Designing a minibinder against a Spiroplasma DUF177 domain-containing protein

The surface that the binder covered on this DUF177 domain-containing protein from Spiroplasma was assembled from helices, strands and loops that lay far apart in the sequence. It mixed aliphatic and aromatic side chains with polar and acidic ones. The binder was a 74-residue miniprotein of strands and helices. Every structure here was predicted, and each verdict on binding came from scoring the modelled interface, with nothing measured.

Target sequence: MIYKKADFINSPVINFTENLTTIENLENYSPNIRDGKNLTATGIIKYNAELDAIEVKAKISGELVIEDSRTLKLFLYPITLEWNDYYSFKFYQKTDINYLKEQNFDIIKYAWDEIIINIPINLSENSDTIISGDSSWQVLSEEDFESYLAKQEDSRWNKLQELWEQKIKEGK

Starting binder sequence: MTLRLVADDREHVVYAYFGGKVIWKFKLDEEQWRRFRERRDSPREIEVDPDTLSIRELKLLAREILNEFIYDRR

Folding the sequences together gives this model.
């Protein structure tokens, strides 16, 4: 379901249940996630006219088809994720509010973004690693970061950055 | 402003930094770690206009950068 701002103006509180079809080019974002099965997002969208913004509070549940990082075999991985986030039709300098550049809200697109962010890159069927939505870190001081850098220097960084900028411009 | 991936050899963790602040952390298995550490032919940082991407988009971009090291995608 794709909502425009006018839809939120007319209905400031939207209850939804959305079947999450697999997005195109999923492998470009997360090569280890091959598909989704029986995925649903159920929740509430609230529009705040003063901020020209929406708040999503939802639950994503279902199964993912995962390529095991060690064996390369496919397995089904059940998920239950909380999707709590803010999206705005205006640009705010706060980095925790997502700007809706195209002025619409695509539930399936943003629900998949949440899934991709929350699935560990090293997932294995026999792993005891707990999968949680806590990969979003609190801000660490630059001093802690500089301490780690002092131990790991690479003299080729400038050259590599140039190549990467060309790759980004090519739409990767 | 710079989006940068930095390895911590003690825990096989890659941190994503944006503007000197950690925005994401990736725990790698042994093979993924080996690939990330051994491959020096791909960039580990990029300049980003902070007014063009949200934090969520930056996290997705950081994962995409990391994928270039740990997967055979060509």
């Amino acid at each position: 379901m794709i909502y425009k701002k006018a839809d939120f103006i007319n209905s400031p509180v939207i209850n939804f249940t959305e079947n999450l079809t697999t997005i195109e080019n999923l492998e470009n974002y997360s090569p280890n996630i091959r598909d989704g099965k029986n995925l649903t997002a159920t929740g509430i969208i609230k529009y705040n006219a003063e901020l020209d913004a929406i708040e999503v509070k939802a639950k994503i549940s279902g199964e993912l088809v995962i390529e095991d990082s060690r064996t390369l075999k496919l397995f089904l991985y059940p998920i239950t994720l909380e999707w709590n986030d803010y999206y705005s039709f205006k640009f705010y300098q706060k980095t925790d509010i997502n700007y809706l550049k195209e002025q619409n809200f695509d539930i399936i697109k943003y629900a998949w973004d949440e899934i991709i962010i929350n699935i560990p890159i090293n997932l294995s069927e026999n792993s005891d690693t707990i999968i949680s939505g806590d990969s979003s870190w609190q801000v660490l001081s630059e001093e802690d970061f500089e301490s780690y850098l002092a131990k790991q220097e690479d003299s080729r960084w400038n050259k590599l950055q140039e190549l990467w900028e060309q790759k980004i411009k090519e739409g990767k | 402003m710079t989006l940068r991936l930095v390895a911590d050899d003690r825990e096989h963790v890659v941190y994503a930094y944006f503007g000197g602040k950690v925005i994401w952390k990736f725990k790698l298995d042994e093979e993924q770690w080996r690939r990330f550490r051994e491959r020096r032919d791909s960039p580990r940082e990029i300049e980003v206009d902070p007014d063009t991407l949200s934090i969520r988009e930056l996290k997705l971009l950081a994962r995409e950068i990391l994928n270039e090291f740990i997967y055979d995608r060509r």

Each variant was made from, and compared with, the best binder up to that point, called the parent sequence. The starting design could not be placed on the target with confidence.

L28F, in a binder loop, had a negative predicted effect. The mutation exchanged an aliphatic side chain for a larger aromatic one, but neither version had a reliable position on the target, so no contact could explain the decline. L28 was retained.

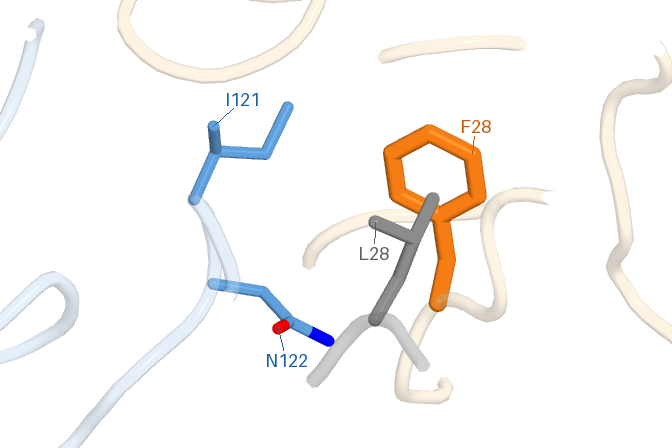
Binder mutation L28F near target I121 and N122, with the old side chain in gray, the new one in orange and target residues in blue. Dashes in these pictures mark polar contacts in a single prediction; the text goes by what most predictions agree on, which may be fewer bonds.

The pair L53Q, in a loop, and N67M, in the binder's second helix, left predicted binding about the same. One site became more polar and the other more hydrophobic, yet the placement remained uncertain. Neither mutation was kept.

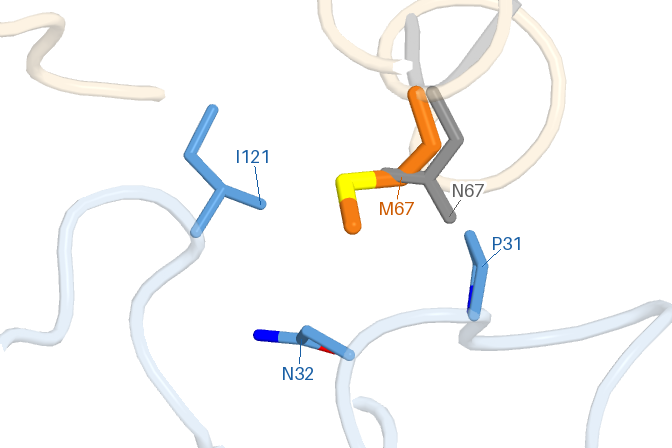
N67M with target P31, N32 and I121, the old binder overlaid on the new pose.

A variant combining R4F in the first strand, V22F in the third strand and S42G in a loop was expected to bind no better and no worse. Two added aromatic rings and a more flexible backbone still produced no convincing complex, and the parent sequence stood.

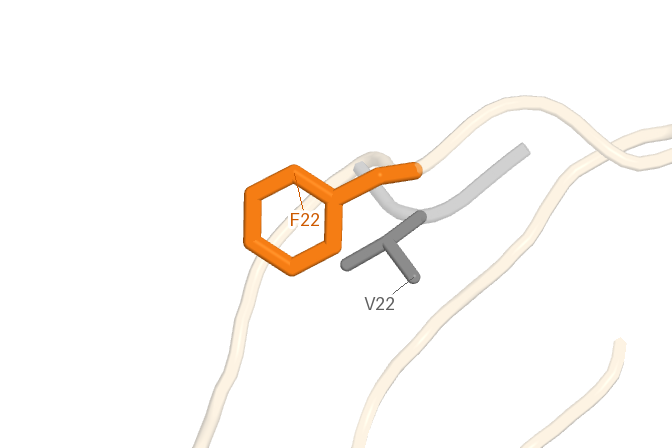
V22F, with the old binder overlaid on the new pose and no target residue near enough to draw.

For Q32S in the first helix, together with the loop mutations D41F and P43I, the predicted effect was negative. Without a dependable arrangement of the two chains, the loss could not be traced to any interaction. All three were dropped.

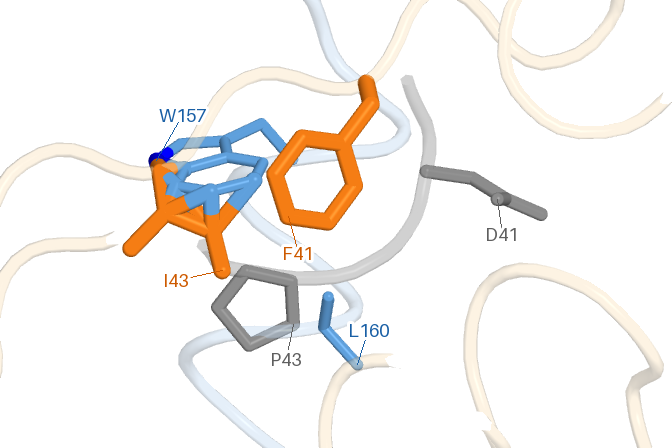
P43I and D41F with target W157 and L160, the old binder overlaid on the new pose.

W24Q, alone in the third strand, was expected to give a stronger binder. The model now placed the binder well enough for contacts to be read, although Q24 itself only grazed target I117 and W137. Such light contact hardly explained the gain; possibly the bulky tryptophan had obstructed an approach that the slimmer glutamine allowed. This variant became the parent sequence.

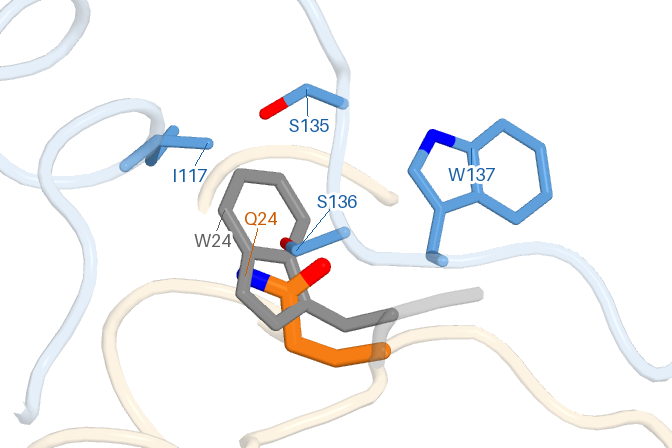
W24Q beside target I117, S135, S136 and W137.

R56K and N67V, both in the second helix, had a positive predicted effect. Binder R56 had formed salt bridges with target D85 and E114 and rested against D85 and I117. Lysine preserved these interactions and also reached target D113. Binder N67 had hydrogen-bonded to the backbone of target Y29 and touched P31, whereas valine gave up the bond and nestled against N28, Y29 and P31.

The binder also moved, bringing its L60 and R63 against target Y29, with R63 bonding to that residue's backbone, while binder I70 left target I121. A compact nonpolar side chain plausibly suited the tyrosine and proline rings, but the contributions of the two mutations could not be separated. Both were carried forward.

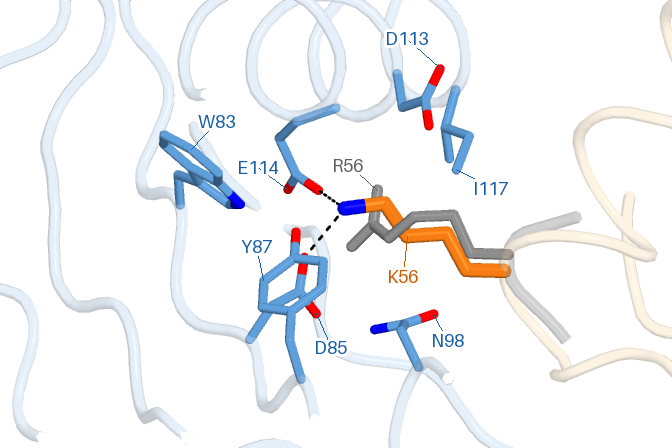
R56K among target D85, Y87, D113, E114 and I117.

With D29E in a loop and Y71W in the second helix, the predicted effect was neutral. The longer glutamate stayed against target N122 and added a hydrogen bond to S69, while tryptophan lay on target P31 as tyrosine had. In the adjusted pose, binder L28 met target I121 and binder I55 made a backbone hydrogen bond to target D96, but binder V67 lost target P31. Gains and losses may have cancelled, and the parent sequence was unchanged.

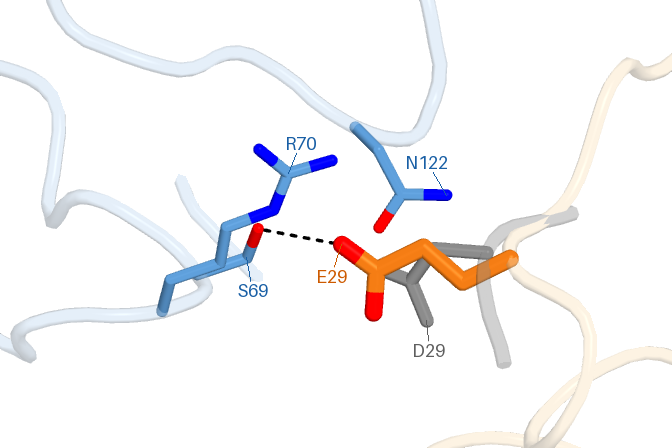
D29E near target S69, R70 and N122.

Q32F in the first helix and S54Q in a loop were expected to make a weaker binder. Binder Q32 had hydrogen-bonded to the backbone of target I121, which a phenylalanine side chain could not do, although it lay against S69 and N122. Binder S54 had touched and bonded to target N98, whereas the longer glutamine bonded to the backbone of Y92. Binder K27 also lost its backbone bond to target N122, and binder D29 gained one. Disturbing these polar contacts probably outweighed the new packing, and the variant was set aside.

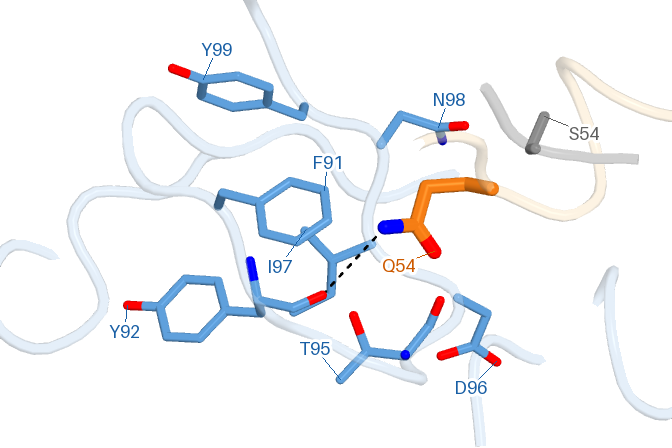
S54Q with target F91, Y92, T95 and N98.

The predicted effect of F26Y in the third strand with K59E in the second helix was negative. Either ring at binder position 26 only brushed target I121. Binder K59 had lain against target I117, but glutamate scarcely reached it, and binder V67 slipped off target P31. The shorter side chain, or a negative charge near an acidic target helix, may have been responsible, though K59E was not tested alone. The pair was not adopted.

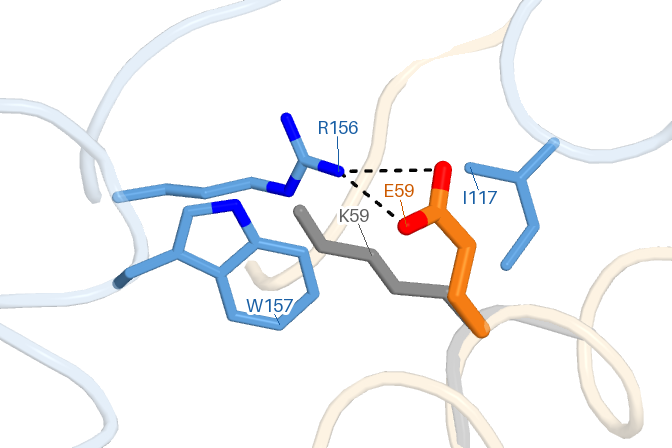
K59E with target I117, R156 and W157, the old binder overlaid on the new pose.

A weaker binder was also expected from K27Y in the third strand and D51Q in a loop. Binder position 27 bonded to target N122 through its backbone, and tyrosine left that intact. Binder Q51 touched target F91 and Q93 but lacked the aspartate's hydrogen bond to Q93. As the binder shifted, its Y17, V22 and L28 gained hydrophobic contacts, but L60 lost its packing and R63 its hydrogen bond at target Y29. This loosening of the second helix may have mattered more, and both mutations were discarded.

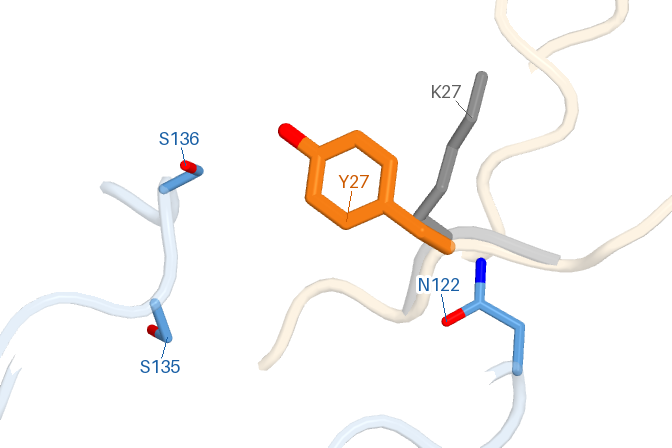
K27Y with target N122, S135 and S136, the old binder overlaid on the new pose.

Y17W in the second strand, K21D in the third and L60M in the second helix together had a negative predicted effect. Binder Y17 and K21 had skimmed target E142 and V139, respectively, and their replacements found no lasting partner. Methionine touched the same target residues as leucine: Y29, D113, I116 and I117. These small differences did not clearly explain the result, and the parent sequence stayed.

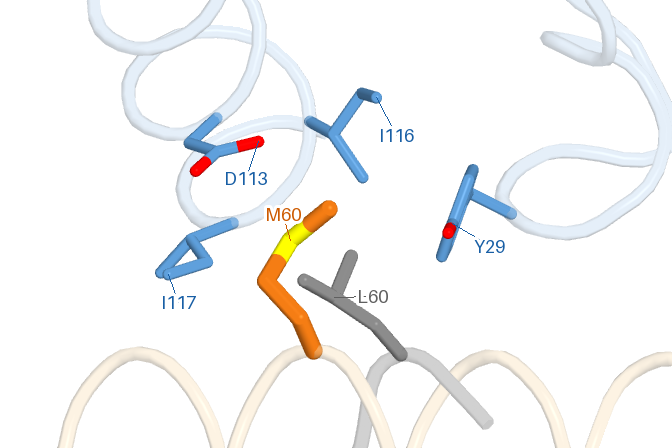
L60M against target Y29, D113, I116 and I117.

The variant with R63Y and Y71M, both in the second helix, was expected to be a much weaker binder. Binder R63 had donated hydrogen bonds to the backbone of target Y29, I116 and I119. Tyrosine leaned on I116 and I121 but made none of those bonds, while binder M71 still covered target P31. Binder L60 and L66 also lost target Y29 and I121, respectively. The likeliest cause was removal of the guanidinium group, which could bridge separate stretches of backbone, although the pairing left this unproven. Neither mutation was kept.

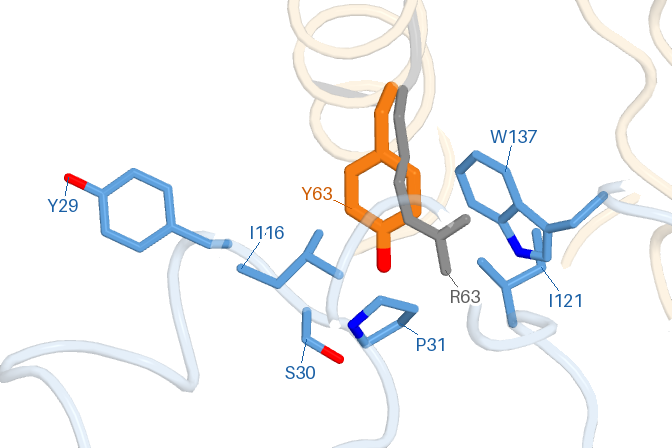
R63Y with target Y29, P31, I116 and I121, the old binder overlaid on the new pose.

For the strand mutations Y17D and K21I, joined by E64D in the second helix, the predicted effect was strongly negative. Binder D17 had no stable contact, and I21 found target R156. Binder E64 had rested on target N28 and Y29, but the shorter aspartate barely reached N28, and binder L60 and R63 also came away from target Y29. Losing the cluster around that tyrosine offered a plausible explanation. The variant was abandoned.

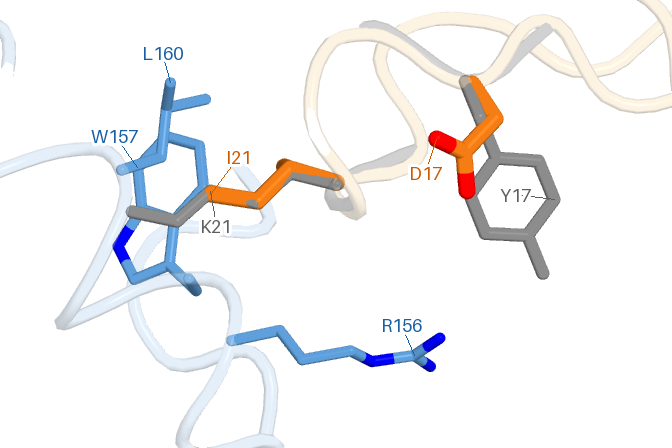
K21I and Y17D with target R156, W157 and L160, the old binder overlaid on the new pose.

F26Y, this time paired with E64K, was expected to yield a stronger binder. On the third strand, Y26 settled against target I121, which phenylalanine had only brushed. On the second helix, K64 gave up target N28 but held Y29, suggesting that reach mattered more there than a negative charge. New hydrogen bonds linked binder Q24 to the backbone of target I117 and binder Y71 to target N32. F26Y had earlier appeared in a losing pair, and neither mutation could be credited alone. Both entered the parent sequence.

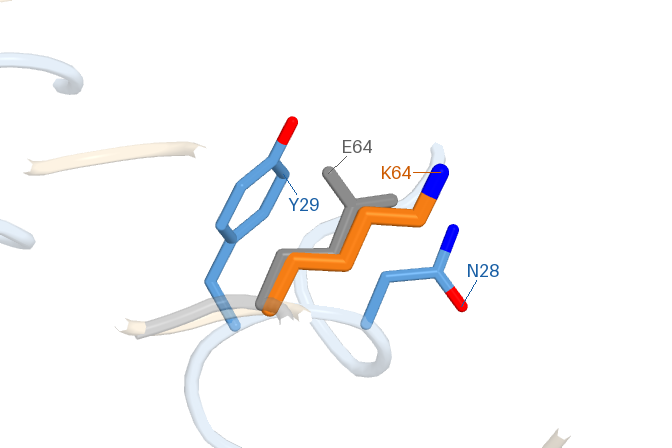
E64K beside target N28 and Y29.

K21R in the third strand, with the loop mutations D51P and T52P, had a positive predicted effect. Binder K21 had lacked a steady partner in the parent sequence, whereas arginine lay against target D144 and Y148, despite the like charge of nearby target K151. Binder P51 surrendered the aspartate's contacts with target Q93, but P52 sat against target F91, where threonine had only grazed K101. Binder I55 also reached target F145, and binder D29 bonded to target S69. Arginine's flat, charged head may have suited the aromatic and acidic patch, and the prolines may have stiffened the loop. All three were kept.

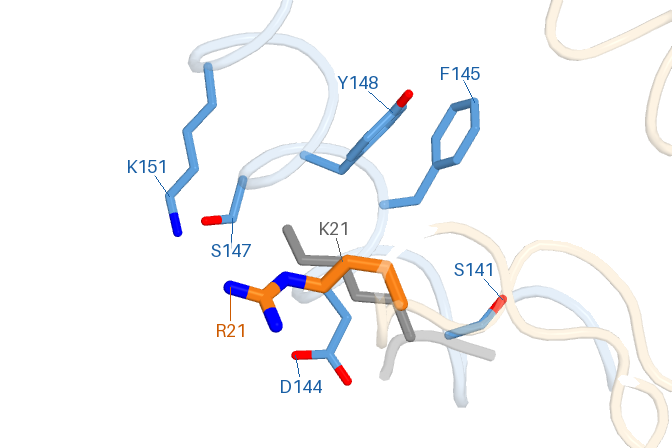
K21R near target D144, F145, Y148 and K151.

R21P in the third strand, L66Q in the second helix and R73Q in the terminal loop were expected to produce a far weaker binder. In the parent sequence, R21 had covered target D144 and Y148, L66 had touched target I121, and R73 had rested on target E27 while bonding to N28. The variant could no longer be placed reliably. Proline may have disrupted the strand, and the glutamines removed a hydrophobic side chain and a charge, but the blame could not be divided. None was retained.

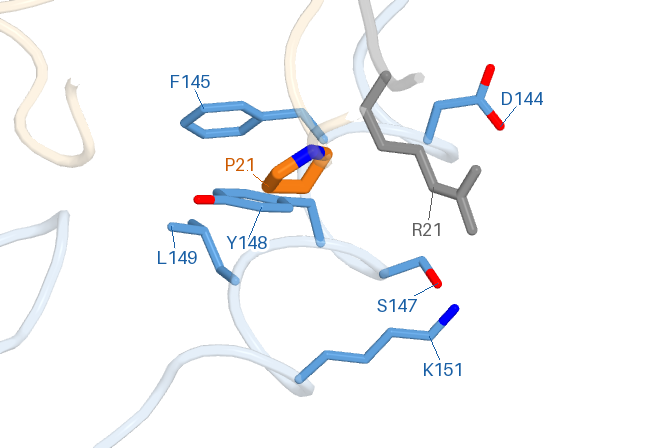
R21P with target D144, F145, Y148 and K151, the variant overlaid on the earlier design's pose.

The best design overall carried K21R, W24Q, F26Y, D51P, T52P, R56K, E64K and N67V. Its interface was modelled with confidence, and it was expected to be a far stronger binder than the starting design.

Final binder sequence: MTLRLVADDREHVVYAYFGGRVIQKYKLDEEQWRRFRERRDSPREIEVDPPPLSIKELKLLARKILVEFIYDRR

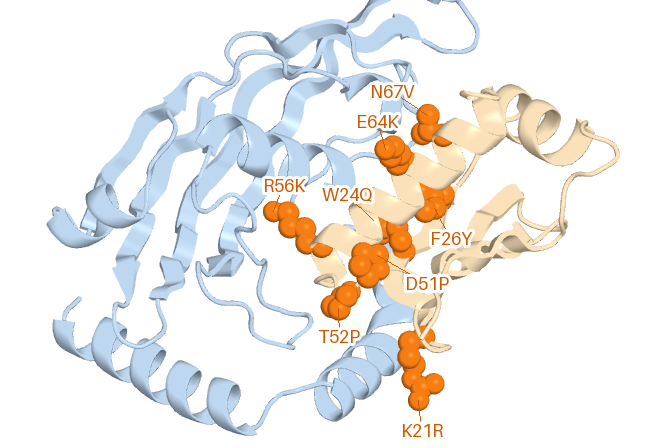
The final complex, with the target in pale blue, the binder in pale orange and side chains that differ from the start as orange spheres.

The predictions favored a binder whose second helix carried most of the interface. That helix offered a lysine at position 56 to target D85 and E114, and an arginine at 63 to the backbone of target Y29, I116, I119 and P120. Nonpolar side chains surrounded these anchors: I55 on target F145 and Y148, L60 on target Y29, I116 and I117, L66 on target I121, and V67 and the ring of Y71 on target P31. Long side chains, here lysines, suited binder positions 59 and 64, reaching target I117 and Y29.

Elsewhere on the binder, the models preferred glutamine to tryptophan at 24, the only gain isolated to one mutation. They also favored designs with an aromatic ring at 26, arginine at 21, prolines at 51 and 52, and hydrogen-bonding Q32 and S54. The changes to avoid, all inferred from combined mutations, were replacing R63 with an aromatic residue, shortening position 64, reversing the charge at 59, making 66 polar and putting proline into the third strand.